The target is acyl-homoserine-lactone synthase from Streptomyces.

Target sequence: MTSFAAQDCTVLAGRAGDPCLAPALLEDMFRLRYEIFHRRLGWAVDVSNGRERDEFDDLDPAYAIAVHRPSNAVVGCVRLLPTAGPNMLSDVPAFQPALRGRPAPRSPHVWEASRFAIDPRVRHGPAGTPRPHLNPRGFQAVPRALLAAVGDYAADRGVDELVGLSGVTVEAMFHASGIPTTRIGDPPCRIGSVLCTAYSFAVADLVALANRVPHTATSAESIVTDVLAEAPS

Starting nanobody, numbered sequentially along the chain: EVQLVESGGGLVQPGGSLTLSCAASGFTSSDYIDAWYRQAPGKKRELVAAINSKGYTLYMDSVKGRFTISRDNAKNSVYLQMNSLRAEDTAVYYCARFDLDESTFASWGQGTLVTVSS

Predicted structure:
């Protein structure tokens, strides 16, 4: 079992059937994906009974799942598939324009990350919890913890790089969270109603997230703390 | 060394059916994905269908409802039943096996030609 803690969150990484990814946890992850991709974003995704799943979930992917410990709620997730096998970036025709004519990576050392989701309710923890629940502007803490756990899990399995496709606003969130990315295809392309880019993470950069203070963390943490202390809400 | 041999291709009319076979040998991993890809002249090789070692399947939209991938573990063989064939299904079909236990090894067969002529 791989577990990484952010304030009030634990991240679990593995495949279905691993002890750390109990069936109830996976069900809650599929409900989070339904909330994010279907209900809030209105994406054309396959849904059933308040869950979002597709056929790639049946190919034994790995998942990383962030759990908010005070509430036991799933608050973040990502799906991981080897690029040497079937995966969305390589094999879904609608995504090919984002590669801008470059071949999709296929390598035993490269995995694809898809279905990255963060529950915005993480911003408002239970009453009386310490400063971290009041750090909704530190929304970056959950993505950093999630991807740090992914980096550790991937490194243990000989993976050097992750690739993915998402909207440019998600790319911007990674950068604001101090998570470096490199574009694979440029310029971004429109897929449906969303302006998307294909990008990669170096696994070494993700592993380093666990040991690094976020960007200007002393200043940023002080600024966030001062703002929240002044706000009545 | 994993070896894959495809068979079953041929000439068929639109609306016809074919069954492709892929015999695999030399494989020891228990965690893998078998897949059928196809390549039409002048086009890139594309995924058609996949089946994992536990029997779960994935189909691309272009073939859903018409093609069925299956496996016979006793014969170490993978099959692609193709029904309601269309001219756009004309391609060389390749099977591949992706090993999930190791550094994600892929093995490819030589391909078998399917021609759907109107």
């Amino acid at each position: 079992m791989t577990s990484f803690a952010a304030q009030d969150c634990t991240v679990l990484a593995g495949r279905a059937g691993d002890p750390c990814l109990a069936p109830a946890l996976l069900e809650d992850m599929f409900r989070l994906r339904y909330e994010i991709f279907h209900r809030r974003l209105g994406w054309a995704v396959d849904v059933s009974n308040g869950r979002e799943r597709d056929e790639f979930d049946d190919l034994d992917p790995a998942y990383a799942i962030a759990v908010h410990r005070p509430s036991n709620a799933v608050v973040g997730c990502v799906r991981l598939l080897p690029t040497a096998g079937p995966n969305m970036l390589s094999d879904v025709p609608a995504f090919q324009p984002a590669l801008r004519g470059r071949p999709a990576p296929r390598s035993p050392h490269v995995w694809e990350a898809s279905r990255f989701a963060i529950d915005p309710r993480v911003r408002h923890g239970p009453a009386g919890t310490p400063r971290p629940h009041l750090n909704p502007r530190g929304f970056q803490a959950v993505p950093r913890a999630l991807l740090a756990a992914v980096g550790d899990y991937a490194a243990d399995r000989g993976v050097d790089e992750l690739v993915g496709l998402s909207g440019v606003t998600v790319e911007a969130m990674f950068h604001a969270s101090g998570i470096p990315t490199t574009r694979i295809g440029d310029p971004p392309c429109r897929i449906g109603s969303v302006l998307c880019t294909a990008y990669s993470f170096a696994v070494a950069d993700l592993v380093a997230l666990a040991n690094r203070v976020p960007h200007t963390a002393t200043s940023a943490e002080s600024i966030v703390t001062d703002v929240l202390a002044e706000a009545p809400s | 060394e994993v070896q894959l041999v495809e068979s079953g291709g041929g000439l068929v009319q639109p609306g016809g059916s074919l069954t492709l076979s892929c015999a695999a040998s030399g494989f020891t991993s228990s965690d893998y994905i078998d897949a059928w890809y196809r390549q039409a002249p002048g086009k890139k090789r594309e995924l058609v269908a996949a089946i994992n070692s536990k029997g779960y399947t994935l189909y691309m939209d272009s073939v859903k409802g018409r093609f069925t991938i299956s496996r016979d573990n006793a014969k170490n063989s993978v099959y692609l039943q193709m029904n309601s064939l269309r001219a756009e299904d004309t391609a060389v079909y390749y099977c591949a096996r992706f090993d999930l236990d190791e550094s994600t090894f892929a093995s490819w067969g030589q391909g078998t030609l399917v021609t759907v002529s109107s």

All structures and binding effects described here are computed, and experiments might show something different.

The first design carries I33F, at a CDR1 isoleucine that rests against target Pro86. This change greatly decreases the binder's predicted affinity, and the starting design is kept. No reliable binding geometry emerges, but a rigid aromatic ring may be too bulky for the space beside the proline.

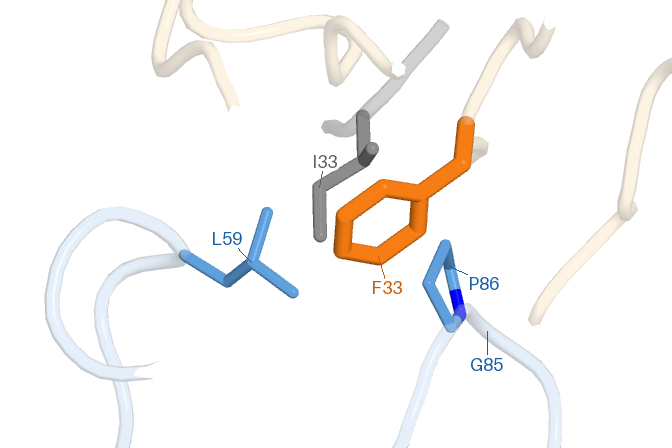
Binder mutation I33F, with the old side chain in gray, the new one in orange, and target Leu59, Gly85 and Pro86 in blue. Here and below, any dashes link polar atoms that lie close in one sampled model; the text follows the consensus of the predictions, so the two can differ.

L58V alters a CDR2 leucine that lies against target Glu55, Phe56 and Leu59. Computationally, this binder compares very unfavorably with the starting design, so leucine stays. Its placement on the target is uncertain. Valine is shorter and branches nearer the backbone, which may fit this partly hydrophobic patch poorly.

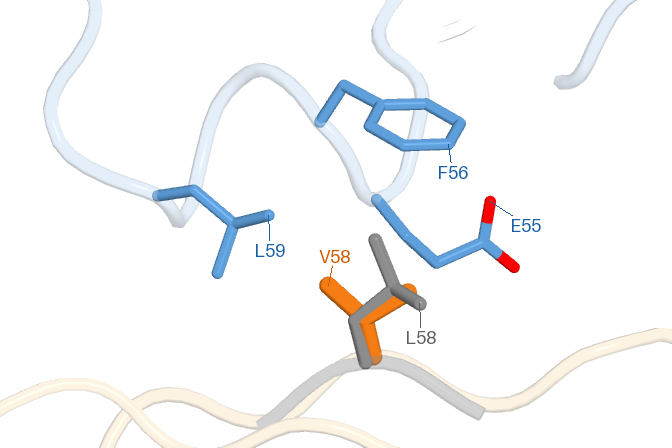
L58V beside target Glu55, Phe56 and Leu59.

L58Y+Y59I replaces the same leucine together with binder Tyr59, which only grazes target Glu55. The predicted effect is to weaken binding severely, and neither mutation is kept. The complex cannot be modelled with confidence. Tyrosine might crowd the leucine's site, although the effects of the two mutations cannot be separated.

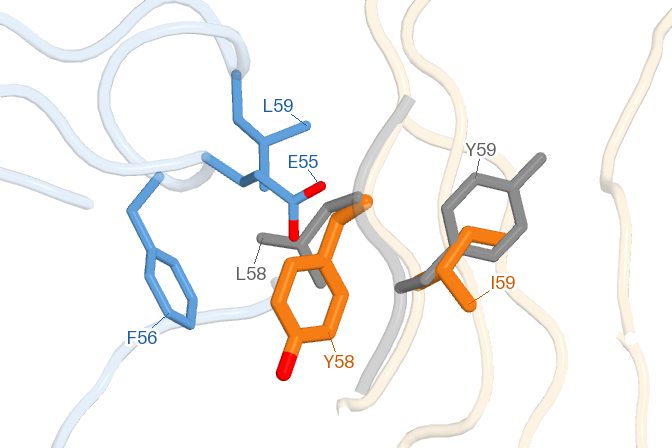
L58Y+Y59I superimposed on the earlier design's pose, with target Glu55, Phe56 and Leu59.

D31Y changes a CDR1 aspartate that forms a salt bridge with target Arg15 while lying near the like charge of target Asp60. The variant is expected to bind less tightly than the starting design and is set aside. Its contacts are unresolved, but losing the salt bridge plausibly costs more than relieving the repulsion gains.

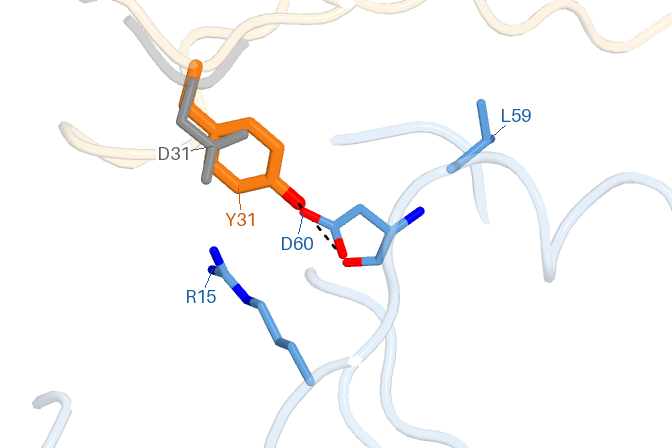
D31Y with target Arg15, Leu59 and Asp60.

K54V replaces the CDR2 lysine that makes a salt bridge with target Asp60. Relative to the starting design, predicted binding deteriorates sharply, and lysine is retained. No dependable pose is found. A short, neutral valine cannot pair with the carboxylate, which suggests that this charge pairing helps anchor the loop.

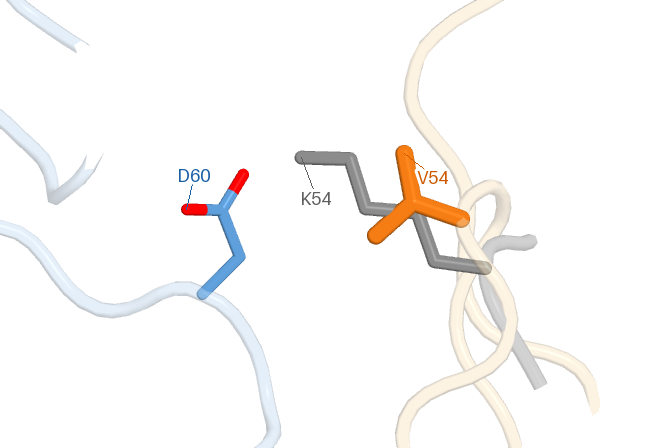
K54V next to target Asp60.

L58A returns to the binder leucine that touches target Glu55, Phe56 and Leu59. With this mutation, the complex is predicted to be less stable, and the starting design remains the best so far. Alanine still meets target Glu55 and Leu59 but no longer reaches Phe56. Elsewhere, binder Leu47 loses target Asp91, while binder Lys44 picks up target Gln96. Reduced hydrophobic packing is a likely cause, though size alone cannot explain why alanine fares less badly than valine.

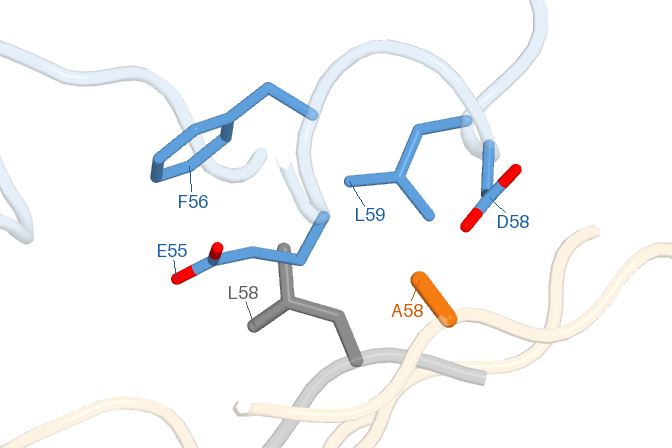
L58A among target Glu55, Phe56, Asp58 and Leu59.

N52E changes a CDR2 asparagine that hydrogen-bonds to the backbone of target Asp58. The change greatly lowers the binder's computed affinity and is dropped. The binding mode is uncertain, but glutamate lacks the amide's hydrogen-bond donor and would probably bring negative charge close to target Asp58 and Asp60.

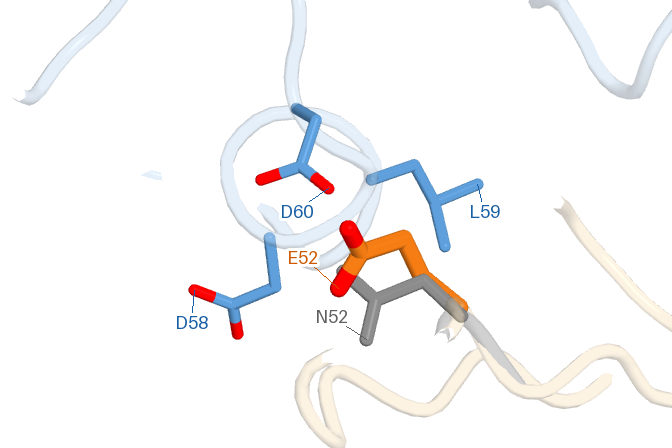
N52E laid onto the earlier design's pose, with target Asp58, Leu59 and Asp60.

L58N+L100I replaces both the binder leucine on target Glu55, Phe56 and Leu59 and a CDR3 leucine in marginal contact with target Arg15 and Pro82. Computationally, this design binds far less favorably than the starting one, which stays in place. No trustworthy arrangement is obtained. A polar amide may be a poor substitute for binder Leu58, but L100I could also contribute.

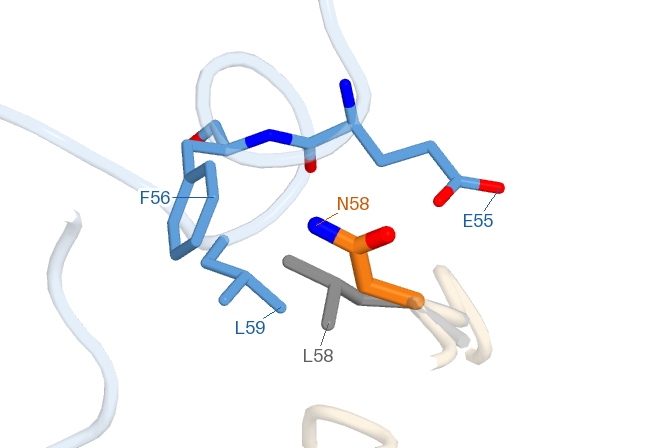
L58N overlaid on the earlier design's pose, near target Glu55, Phe56 and Leu59.

F98M alters a CDR3 phenylalanine lying along the target loop at Ala84, Gly85 and Pro86. Its modelled effect is to strengthen binding, making this the best design so far. Met98 keeps target Ala84 and Gly85 and trades Pro86 for Pro82. New packing also appears between binder Ile33, Tyr37 and Leu100 and target Leu59, Arg106 and Asp60, respectively. The shift toward Pro82 may let the surrounding surfaces settle closer together.

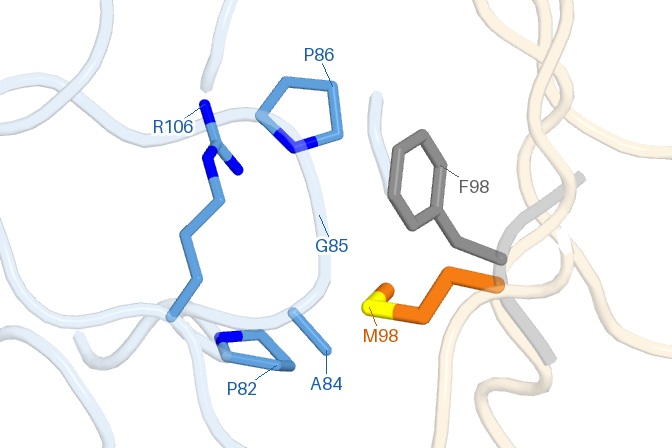
F98M with target Pro82, Ala84, Gly85, Pro86 and Arg106.

N52F is made on the F98M background, where binder Asn52 hydrogen-bonds to target Asp60 as well as to the Asp58 backbone. The variant is expected to bind much less tightly than the best design so far and is discarded. It has no well-defined pose. Like glutamate, phenylalanine cannot donate a side-chain hydrogen bond and is larger than asparagine, suggesting that this site needs a compact donor.

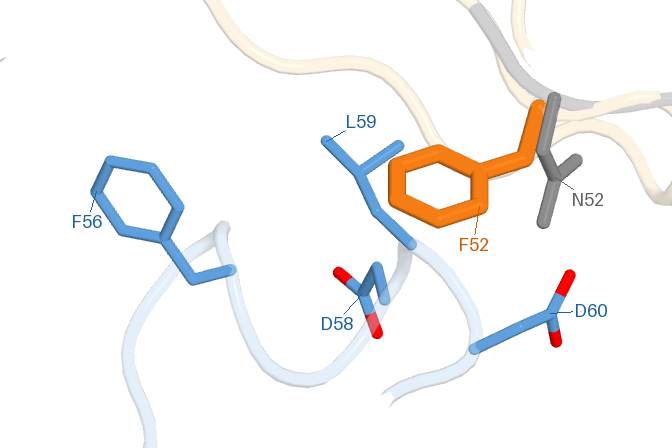
N52F superimposed on the earlier design's pose, with target Phe56, Asp58, Leu59 and Asp60.

L58R puts a positive charge in place of the binder leucine contacting target Glu55, Phe56 and Leu59. Relative to the F98M design, computed binding deteriorates steeply, so leucine is again retained. The binder cannot be placed reliably, despite the chance of pairing with Glu55. Taken together, the substitutions here suggest that both leucine's shape and its nonpolar character matter.

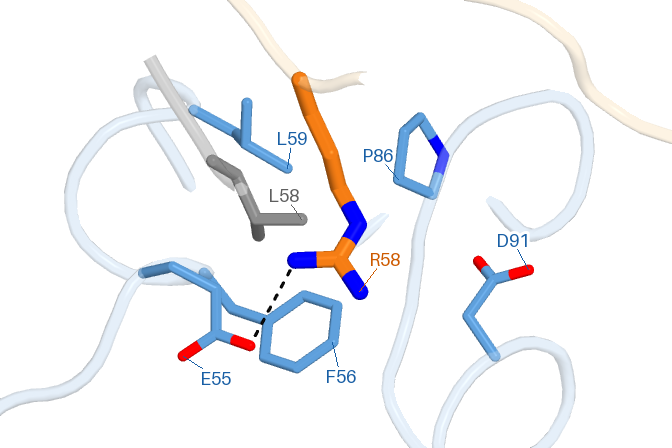
L58R with target Glu55, Phe56, Leu59, Pro86 and Asp91.

L100Y changes the CDR3 leucine that now leans on target Asp60. Once the binder acquires this mutation, the complex is predicted to be more stable, and F98M+L100Y becomes the best design so far. Tyr100 lies against target Arg15 and Pro82 and hydrogen-bonds to the Asp60 backbone. Tyrosine probably suits this mixed surface because it offers both a broad ring for packing and a polar hydroxyl.

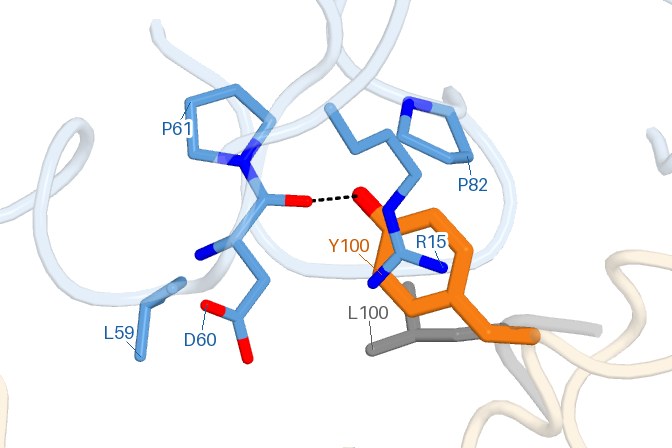
L100Y among target Arg15, Leu59, Asp60, Pro61 and Pro82.

Y56N+M98Y replaces a CDR2 tyrosine resting on target Asp58 and the methionine touching target Pro82, Ala84 and Gly85. Together, the changes increase the binder's predicted affinity, and both are carried forward. Asn56 stays against target Asp58 and adds a hydrogen bond to its backbone, while Tyr98 keeps target Pro82 and Ala84 but not Gly85. Binder Lys54 gains packing with target Asp60, binder Phe105 reaches target Ala84, and binder Asp31 no longer sits near the like charge of Asp60. The added hydrogen bond and eased repulsion may both help, but neither mutation can be credited alone.

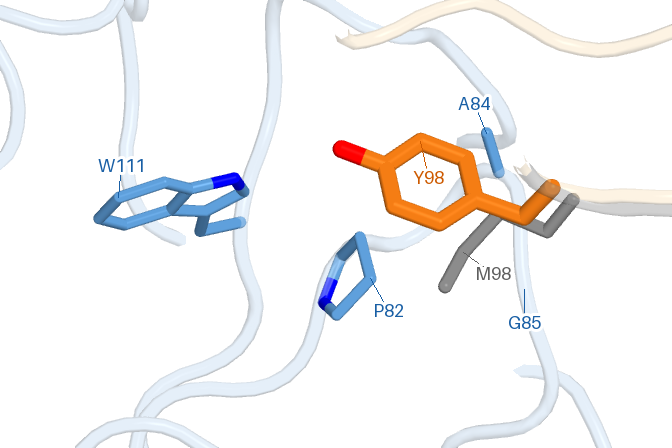
M98Y beside target Pro82, Ala84, Gly85 and Trp111.

F105W enlarges the CDR3 phenylalanine that touches target Ala84. Computationally, this variant binds comparably to the best design so far, and it is not adopted. Trp105 hydrogen-bonds to the backbone of target Ala84 and spreads over Ala84, Gly85 and Pro86. Binder Tyr37 gains a hydrogen bond and packing with target Asp91, and binder Tyr98 reaches target Gly85, while binder Leu47 loses target Pro86. The contacts do not explain why these additions bring no net benefit.

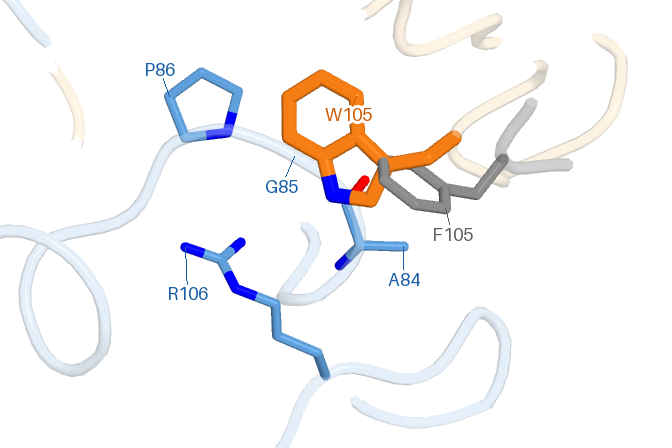
F105W with target Ala84, Gly85, Pro86 and Arg106.

D31N substitutes a neutral amide for the binder aspartate paired with target Arg15. The predicted effect is to weaken binding, so aspartate stays. Asn31 only brushes Arg15, although binder Tyr98 gains contact with target Pro108 and binder Tyr100 hydrogen-bonds to the backbone of target Leu59. Because asparagine nearly preserves the shape, this result, together with D31Y, points to the negative charge as the useful feature.

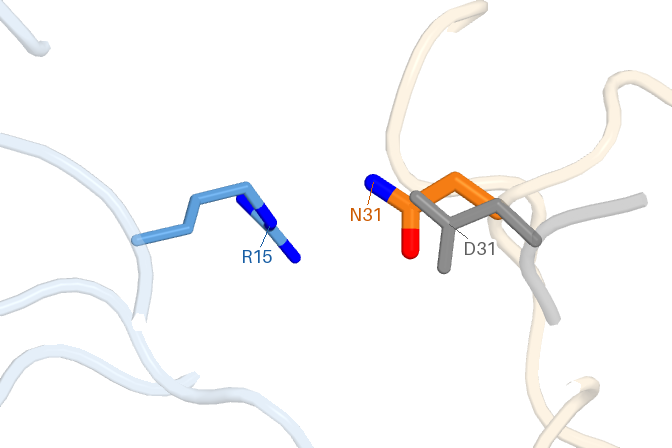
D31N next to target Arg15.

The best design overall carries Y56N+F98Y+L100Y relative to the start. It is predicted to bind far better than the starting nanobody, and its interface is modelled with confidence.

Final sequence: EVQLVESGGGLVQPGGSLTLSCAASGFTSSDYIDAWYRQAPGKKRELVAAINSKGNTLYMDSVKGRFTISRDNAKNSVYLQMNSLRAEDTAVYYCARYDYDESTFASWGQGTLVTVSS

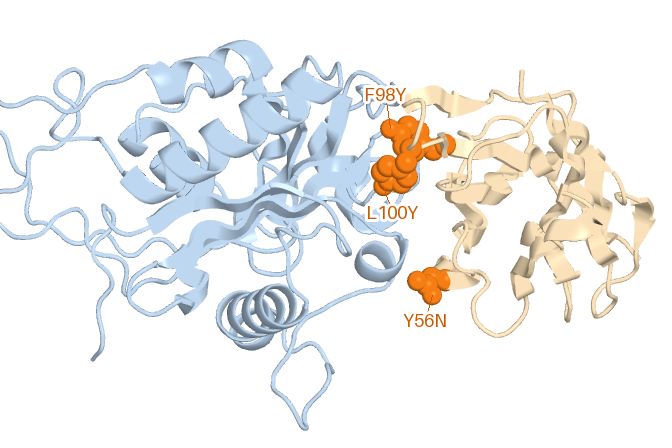
The whole final complex, with the target in pale blue, the binder in pale orange, and the side chains changed by Y56N+F98Y+L100Y as orange spheres.

The predictions favor a binder whose CDR2 closely complements the acidic stretch from target Glu55 to Asp60. This means a compact hydrogen-bond donor at binder position 52, a positive charge at 54 for target Asp60, and leucine at 58 against target Glu55, Phe56 and Leu59. They also favor a negative charge at binder position 31, facing target Arg15, and tyrosine at 100, against target Arg15 and Pro82. At binder position 98, the preferred designs reach target Pro82 and Ala84 with methionine or tyrosine, the latter supported only in combination with binder Asn56. Framework residues Tyr37, Leu47 and Lys64 also contact the target but remain untested, and binder position 105 accepts phenylalanine or tryptophan.

On the binder, the predictions argue against phenylalanine at 33, acidic or bulky residues at 52, removing the charge at 31 or 54, and replacing Leu58, even conservatively. Additional contacts alone do not ensure stronger predicted binding.